# Residue replacements in a nanobody against a Larkinella META domain-containing protein

The target is a META domain-containing protein from Larkinella, possibly a single domain of it: MKLILTLVSAILFMAASCNRQSSSDSTIKPLSATNAAGAYKLVQPASNYEVTLLVTPDSANTEAQNRIAYQISGRSSVNQYFGAIIGTTASDQVQVSAIGSTKMAGPPEAMQFEAAYFKKLQAVKRYELTDSQLRLFVEGETPGVLVYEKEK

The starting nanobody, numbered sequentially along its chain, is: QVQLQESGGGLVQAGGSLRLSCTYSGQTSSILIIGWFRQAPGKERETVATIQLRGGYTQYADAVKGRFTISRDNAKDTVYLEMNSLKPEDTAVYYCASILRGNPRGDFSNWGQGTQVTVSS

Predicted starting complex, target first:
Amino acid sequence: MKLILTLVSAILFMAASCNRQSSSDSTIKPLSATNAAGAYKLVQPASNYEVTLLVTPDSANTEAQNRIAYQISGRSSVNQYFGAIIGTTASDQVQVSAIGSTKMAGPPEAMQFEAAYFKKLQAVKRYELTDSQLRLFVEGETPGVLVYEKEK
Amino acid sequence: QVQLQESGGGLVQAGGSLRLSCTYSGQTSSILIIGWFRQAPGKERETVATIQLRGGYTQYADAVKGRFTISRDNAKDTVYLEMNSLKPEDTAVYYCASILRGNPRGDFSNWGQGTQVTVSS
Repeated sequence: MKLILTLVSAILFMAASCNRQSSSDSTIKPLSATNAAGAYKLVQPASNYEVTLLVTPDSANTEAQNRIAYQISGRSSVNQYFGAIIGTTASDQVQVSAIGSTKMAGPPEAMQFEAAYFKKLQAVKRYELTDSQLRLFVEGETPGVLVYEKEK
Repeated sequence: QVQLQESGGGLVQAGGSLRLSCTYSGQTSSILIIGWFRQAPGKERETVATIQLRGGYTQYADAVKGRFTISRDNAKDTVYLEMNSLKPEDTAVYYCASILRGNPRGDFSNWGQGTQVTVSS
């Protein structure tokens, strides 16, 4: 009496579970055409300057796939500035355009802060978005973060 | 094409007030920033104040902080410069100009023809 137990190797493709913690401020959201829109203040790095970021949807956004753009503007430590954030619905990757600004002079320390801020902003590669914050990450050899808090 | 037109200049006594107007027309959705500038005889043109049309963020030259206010009337496509506590050193031709979308260097363009402000002592 021959019982051949054929062990079928179950090839389980382990789909990575997406476990999202339900907390309103810690819940990371993918970009959509409108969900980053708002007025923000920079809270990291900390400074004595009121640095702002206004995020508005780009009129060229398409509901087709994969590209979400926002126009950005604000005030740094000295000058007003403007540019764009370009991301996708498919990942946490993002790019910031070249930053244009007004050309007013200010105190040397404020000018140094502004130059460093624009350099960091233009080097952003990744984002996190919550209900209350936009976080922009500089990755690589000199990592850093810009944390913006949404104004009420 | 964007066009800017200044108005509201004149003669005023020291300590007095004037309001300048910068009316903009044409492809106005392309305007990011409007600035007020001034040029006294024999001097270089200098920035007085700027405003972002979205968000309303403003900046002022140190010489005018607390005396001048830049503002916008969306319904009239107009930016104002309200000048209070005027001094003889505020005497100049005042210009408005714009920064347009697609100008990543932040160069002001579309200069108006200017309006004379004269402050007598």

All structures and outcomes here are computed predictions, and none has been tested experimentally.

## Trial 1: I33D

The starting design is the first reference. Its Ile33, in CDR1, rests against target Phe82 and Thr102. With I33D, the binder is predicted to be looser than the reference, and the replacement is dropped. The variant has no reliable pose. Aspartate probably pays for shedding water beside an aromatic ring that offers it no charged partner.

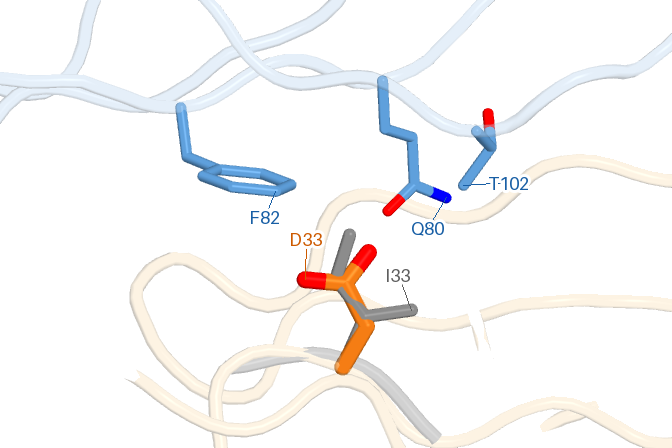
I33D laid onto the reference pose near target Gln80, Phe82 and Thr102, with the old side chain gray, the new one orange and target residues blue. In every panel, a dashed line is a polar contact in that particular model; the text goes by what most predictions agree on, which may be fewer bonds.

## Trial 2: P104L+R105G

In CDR3, Pro104 grazes target Ile99 and Gly100, while the backbone of Arg105 hydrogen-bonds to target Lys103. As a result of P104L+R105G, predicted affinity is lost, so the reference stays. The binding mode becomes uncertain. Removing proline and adding glycine could both loosen the loop, but their effects cannot be separated.

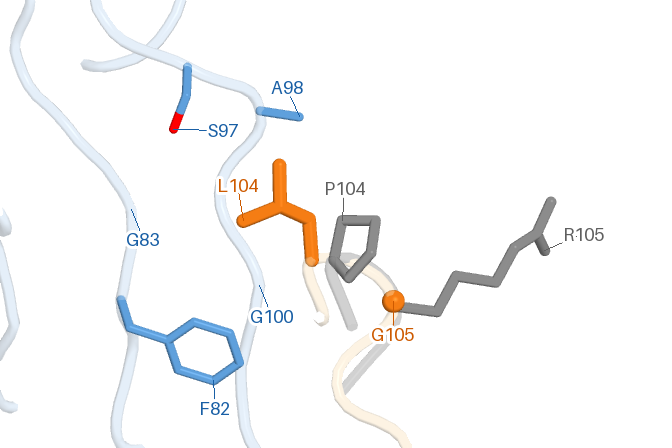
P104L+R105G with target Phe82, Gly83, Ser97, Ala98 and Gly100.

## Trial 3: R105K

This replacement keeps the positive charge at binder position 105, whose backbone bonds to target Lys103. Predicted affinity after R105K is about unchanged, and arginine is retained. Lysine only brushes target Gly100, Ser101 and Lys103, without the hydrogen bond. That bond appears dispensable, at least when a long, basic side chain remains.

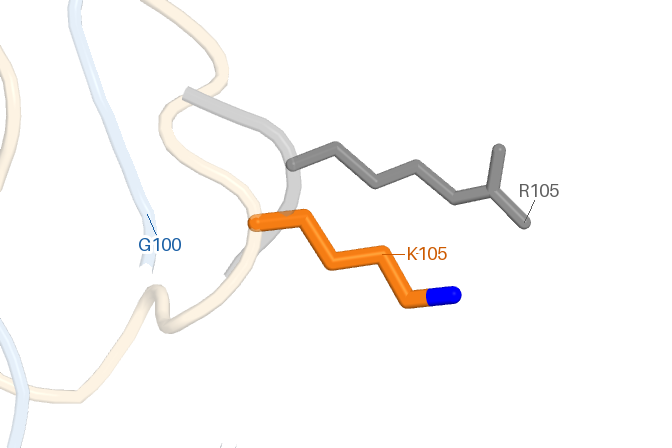
R105K beside target Gly100.

## Trial 4: F108I

Phe108 in CDR3 lies against target Thr102. The F108I variant is expected to lose affinity and is set aside. It cannot be placed on the target with confidence. Isoleucine is still hydrophobic, so the ring's reach or flat shape may be what counts, either at Thr102 or in supporting CDR3.

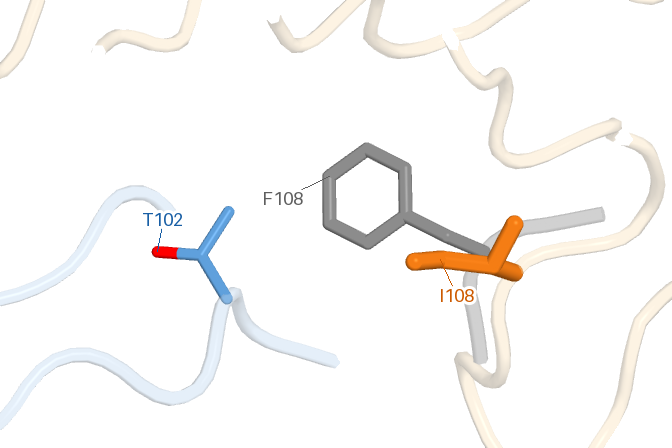
F108I laid onto the reference pose beside target Thr102.

## Trial 5: R54P+Y57W

Both positions are in CDR2. Arg54 lightly touches target Leu54 and Thr56. Tyr57 sits against target Thr52 and Gly74, and its backbone bonds to target Gln80. The predicted binding outlook for R54P+Y57W is positive, and this variant becomes the reference.

Pro54 skims target Leu54 and Ser73. Trp57 keeps the backbone bond but not the tyrosine's close packing, so the contacts do not explain the gain. Proline may stiffen the CDR2 turn, though neither replacement can be credited alone.

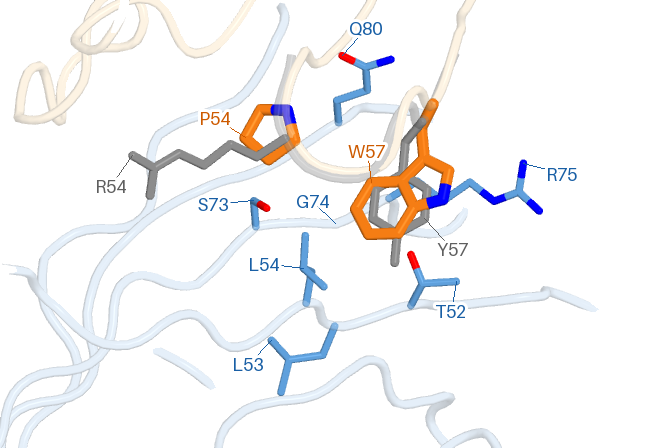
R54P+Y57W with target Thr52, Leu54, Ser73, Gly74, Arg75 and Gln80.

## Trial 6: I99L

The binder's Ile99, in CDR3, is another neighbor of target Phe82. With I99L, modelled binding is on par with the reference, which keeps isoleucine. Leucine meets the same ring, suggesting that either aliphatic shape fits. Binder Thr50 and Gln52 gain hydrogen bonds to target Gln80, with no evident benefit.

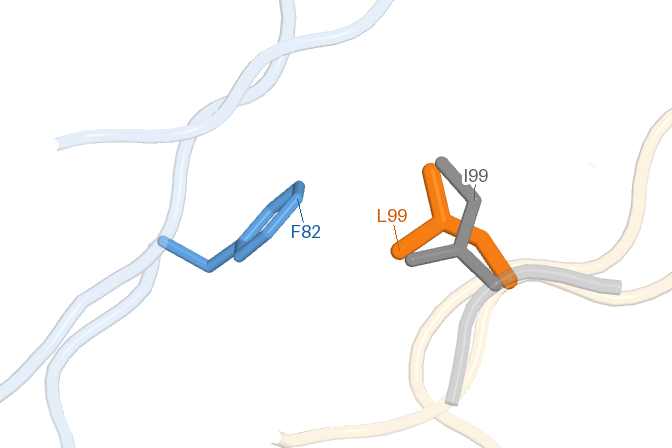
I99L against target Phe82.

## Trial 7: N103D

Asn103 in CDR3 makes only glancing contact with target Phe82. As a result of N103D, predicted affinity falls sharply, and the replacement is discarded. No dependable pose emerges. Aspartate is nearly the same size as asparagine, so the new charge or the loss of the amide's hydrogen-bond donor may matter, perhaps for the loop's own shape.

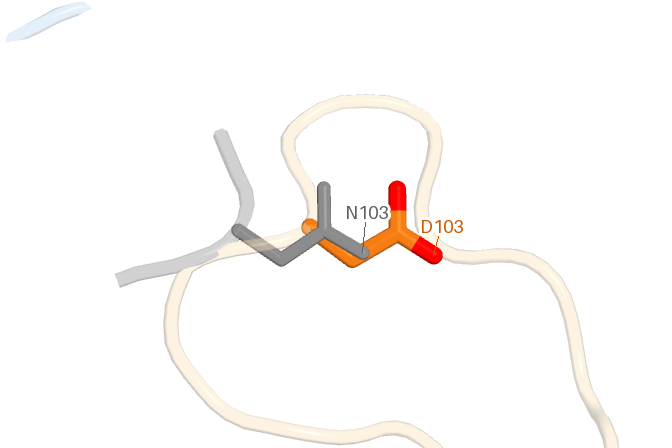
N103D, with no target residue close enough to be drawn.

## Trial 8: I33A

In the present reference, binder Ile33 leans on target Phe82. Computed affinity after I33A is greatly reduced, so isoleucine stays. The variant's position on the target is unresolved. Alanine adds no charge, which suggests that losing isoleucine's nonpolar bulk is damaging in itself.

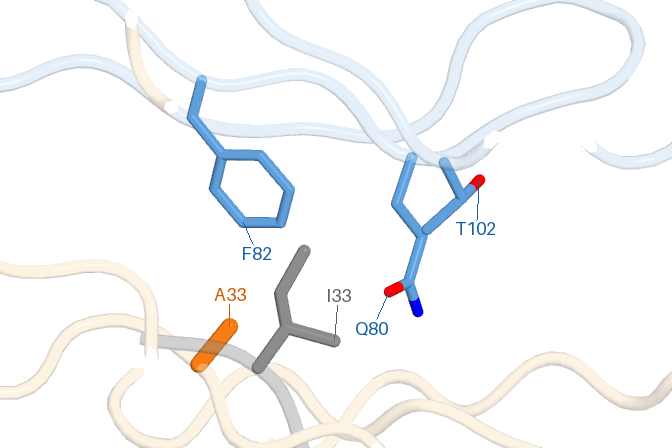
I33A near target Gln80, Phe82 and Thr102.

## Trial 9: N103R

Binder Asn103, at the fringe of target Phe82, now gives way to a long, positive side chain. The N103R variant is predicted to lose affinity and is not kept. Its pose is again uncertain. Since both charges fare poorly, the position may need the compact, neutral amide, although its faint target contact does not show why.

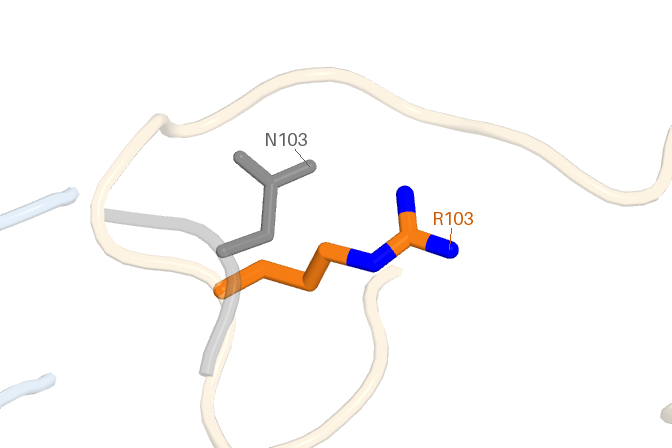
N103R, with no target residue near enough to appear.

## Trial 10: T58S+R105Y

Thr58 in CDR2 just reaches target Gln80, and Arg105 in CDR3 makes its backbone bond to target Lys103. The predicted binding outlook for T58S+R105Y is strongly negative, and the reference stands. No trustworthy pose is found. Given that lysine is tolerated at 105, losing the charge or flexibility there could be responsible, but so could removing the methyl group of Thr58.

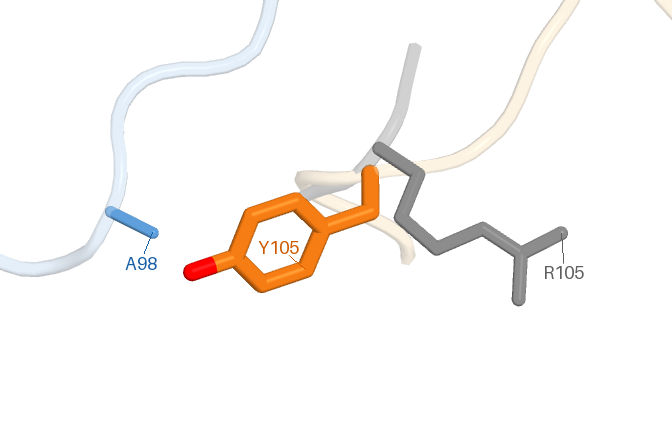
The R105Y replacement near target Ala98.

## Trial 11: I33V

Valine keeps the branching of binder Ile33, which contacts target Phe82, but is one carbon smaller. With I33V, the binder is predicted to be far looser than the reference, and the variant is dropped. It too lacks a well-defined pose. Together with aspartate and alanine, this suggests a snug site that needs the full length of isoleucine.

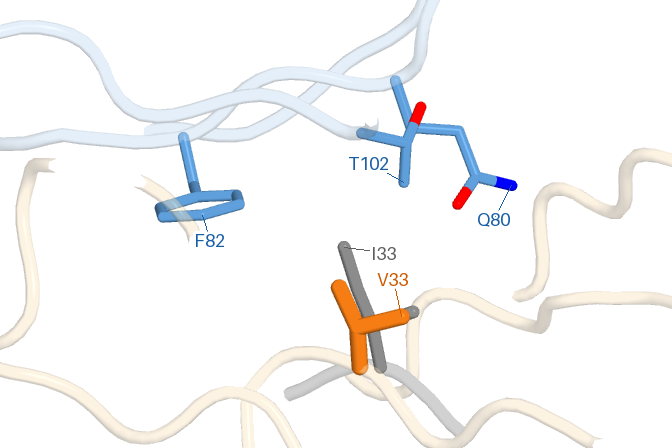
I33V near target Gln80, Phe82 and Thr102.

## Trial 12: L32I

Leu32 in CDR1 also presses against target Phe82. As a result of L32I, a large gain in affinity is predicted, and the variant becomes the reference, carrying Pro54 and Trp57 forward.

Ile32 stays on Phe82, while contacts shift elsewhere. Binder Gln52 trades its hydrogen bond to target Ser73 for one to the backbone of target Tyr81, and binder Arg101 bonds to target Gln71. Branching closer to the backbone may seat the binder better on these strands.

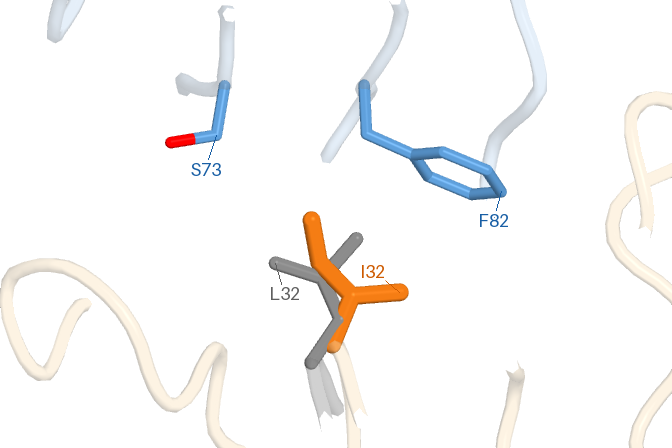
L32I with target Ser73 and Phe82.

## Trial 13: P54R+N103S

Binder Pro54 skims target Leu54 and Ser73, and binder Asn103 grazes target Phe82. Predicted affinity after P54R+N103S is much reduced, so both replacements are discarded.

Arg54 lightly meets target Leu54 and Thr56, and Ser103 stays at the edge of Phe82. Binder Gln52 loses its bond to the Tyr81 backbone and regains the one to Ser73, while the backbones of binder Thr50 and Gln52 bond to target Gln80. These added bonds evidently do not compensate. Either replacement could be the cause, since one undoes part of an earlier gain and the other alters a sensitive position.

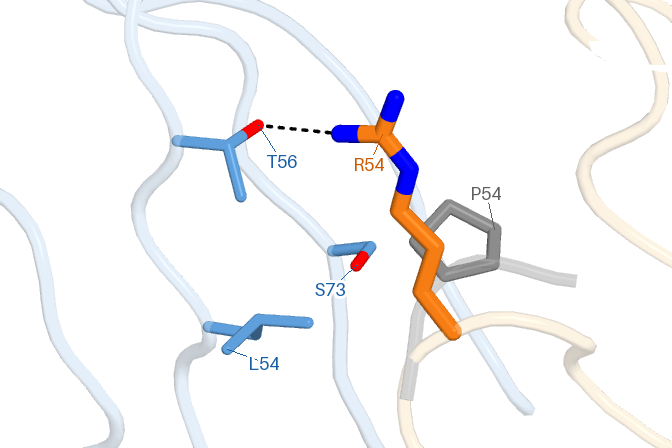
The P54R replacement with target Leu54, Thr56 and Ser73.

## Trial 14: I33Y+W57Y

Binder Ile33 now contacts target Phe82 and Thr102. Binder Trp57 lies along target Arg75, with its backbone bonded to Gln80. The I33Y+W57Y variant is expected to lose much of its affinity and is set aside. It has no convincing pose. Tyrosine at 57 is compatible with the starting pose, so crowding at 33 is the likelier cause, though this trial does not isolate it.

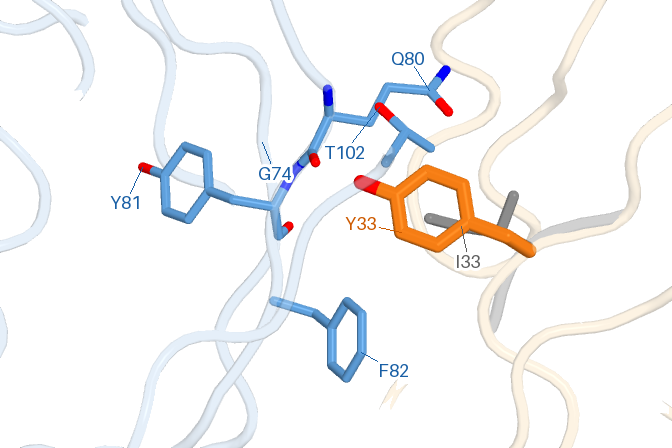
The I33Y replacement laid onto the reference pose among target Gly74, Gln80, Tyr81, Phe82 and Thr102.

## Trial 15: W57M

Here binder Trp57, which rests on target Arg75 and bonds to Gln80 through its backbone, is replaced alone. The predicted binding outlook for W57M is positive, and the variant becomes the reference, with Ile32 and Pro54 retained.

Met57 keeps the backbone bond and fits against both Thr52 and Arg75 of the target. Binder Gln59 gains a bond to the Gln80 backbone, while binder Arg101 loses its bond to Gln71. A flexible, nonpolar chain may follow this surface better than a rigid ring system does.

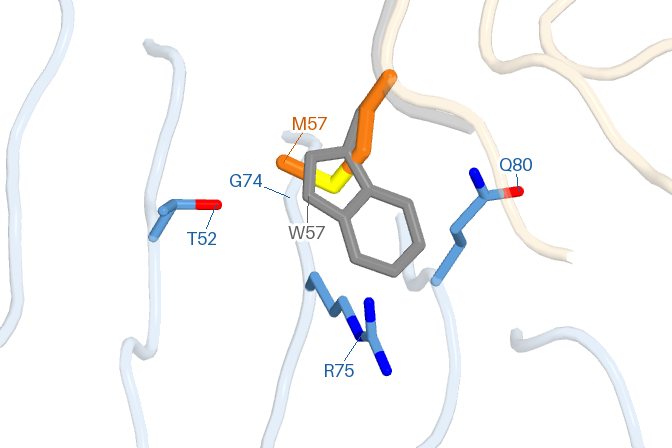
W57M with target Thr52, Gly74, Arg75 and Gln80.

## Trial 16: I99P

Binder Ile99 sits against target Phe82. With I99P, modelled binding is looser than the reference, and isoleucine is kept.

Proline still touches Phe82, but binder Pro104 and Arg105 lose their backbone bonds to target Gly100 and Lys103. Binder Gln52 switches from the Tyr81 backbone to Ser73. New packing of binder Ile32 on target Gln71 and binder Thr50 on target Thr102 does not make up the difference. Unlike leucine, proline constrains the backbone and may pull CDR3 out of alignment.

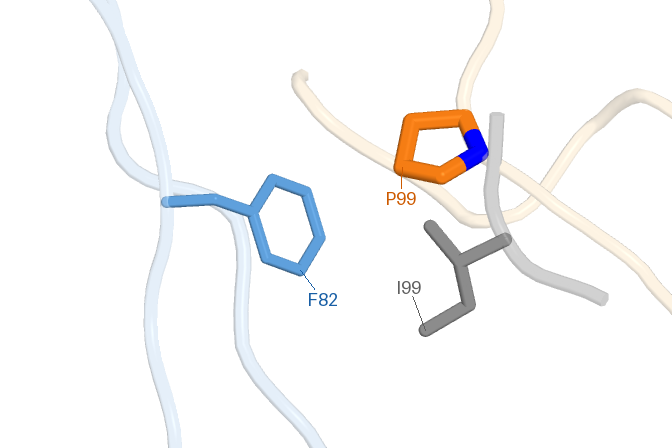
I99P against target Phe82.

## Trial 17: I32L

Binder Ile32, on target Phe82, reverts to leucine, this time with Met57 present. As a result of I32L, predicted affinity drops steeply, and the reference is unchanged.

Leucine still reaches Phe82, but binder Gln52 loses its packing on target Ser73, and binder Pro104 loses its backbone bond to target Gly100. The preference for isoleucine holds in both backgrounds, apparently through its effect on the wider interface.

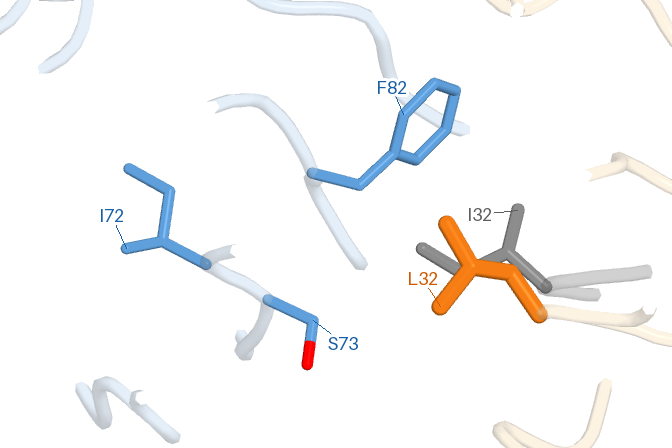
I32L with target Ile72, Ser73 and Phe82.

## What the target wants from a binder

The best design is the one from trial 15, which differs from the start by L32I+R54P+Y57M. It has a confidently modelled interface and is predicted to bind far better than the starting nanobody.

Its sequence is: QVQLQESGGGLVQAGGSLRLSCTYSGQTSSIIIIGWFRQAPGKERETVATIQLPGGMTQYADAVKGRFTISRDNAKDTVYLEMNSLKPEDTAVYYCASILRGNPRGDFSNWGQGTQVTVSS

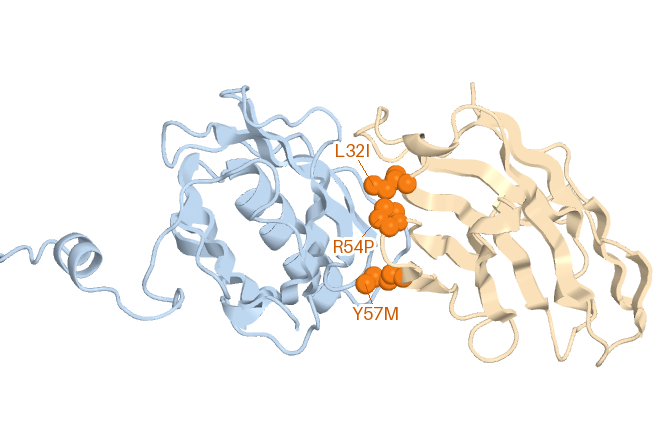
The final complex, with the target pale blue, the binder pale orange and the side chains that differ from the start as orange spheres.

The predictions favor a closely fitted aliphatic cluster around target Phe82, formed by binder positions 32, 33 and 99. Position 32 prefers isoleucine to leucine by a wide margin. Position 33 needs isoleucine over the smaller or charged residues tried, and position 99 accepts isoleucine or leucine but does worse with proline.

In CDR2, they favor flexible, nonpolar methionine at 57, against target Thr52 and Arg75, with proline at 54, whose separate contribution is unproven. Target Gln80 is a polar hub, hydrogen-bonded by binder Thr50, Gln59 and the backbone of Met57. Binder Gln52 bonds to the backbones of target Gly74 and Tyr81, and binder Thr47 and Gln59 rest on target Met104. Positions 47, 50, 52 and 59 are never replaced, so their preferences remain untested.

In CDR3, the predictions favor keeping Asn103, the ring of Phe108 and arginine or lysine at 105, along with a loop shape that lets Pro104 bond to the backbone of target Gly100. They argue against charge at 33 or 103 and against trimming the cluster on Phe82. They also caution against assuming that a lightly touching residue is free to change, or that an extra hydrogen bond means a better design.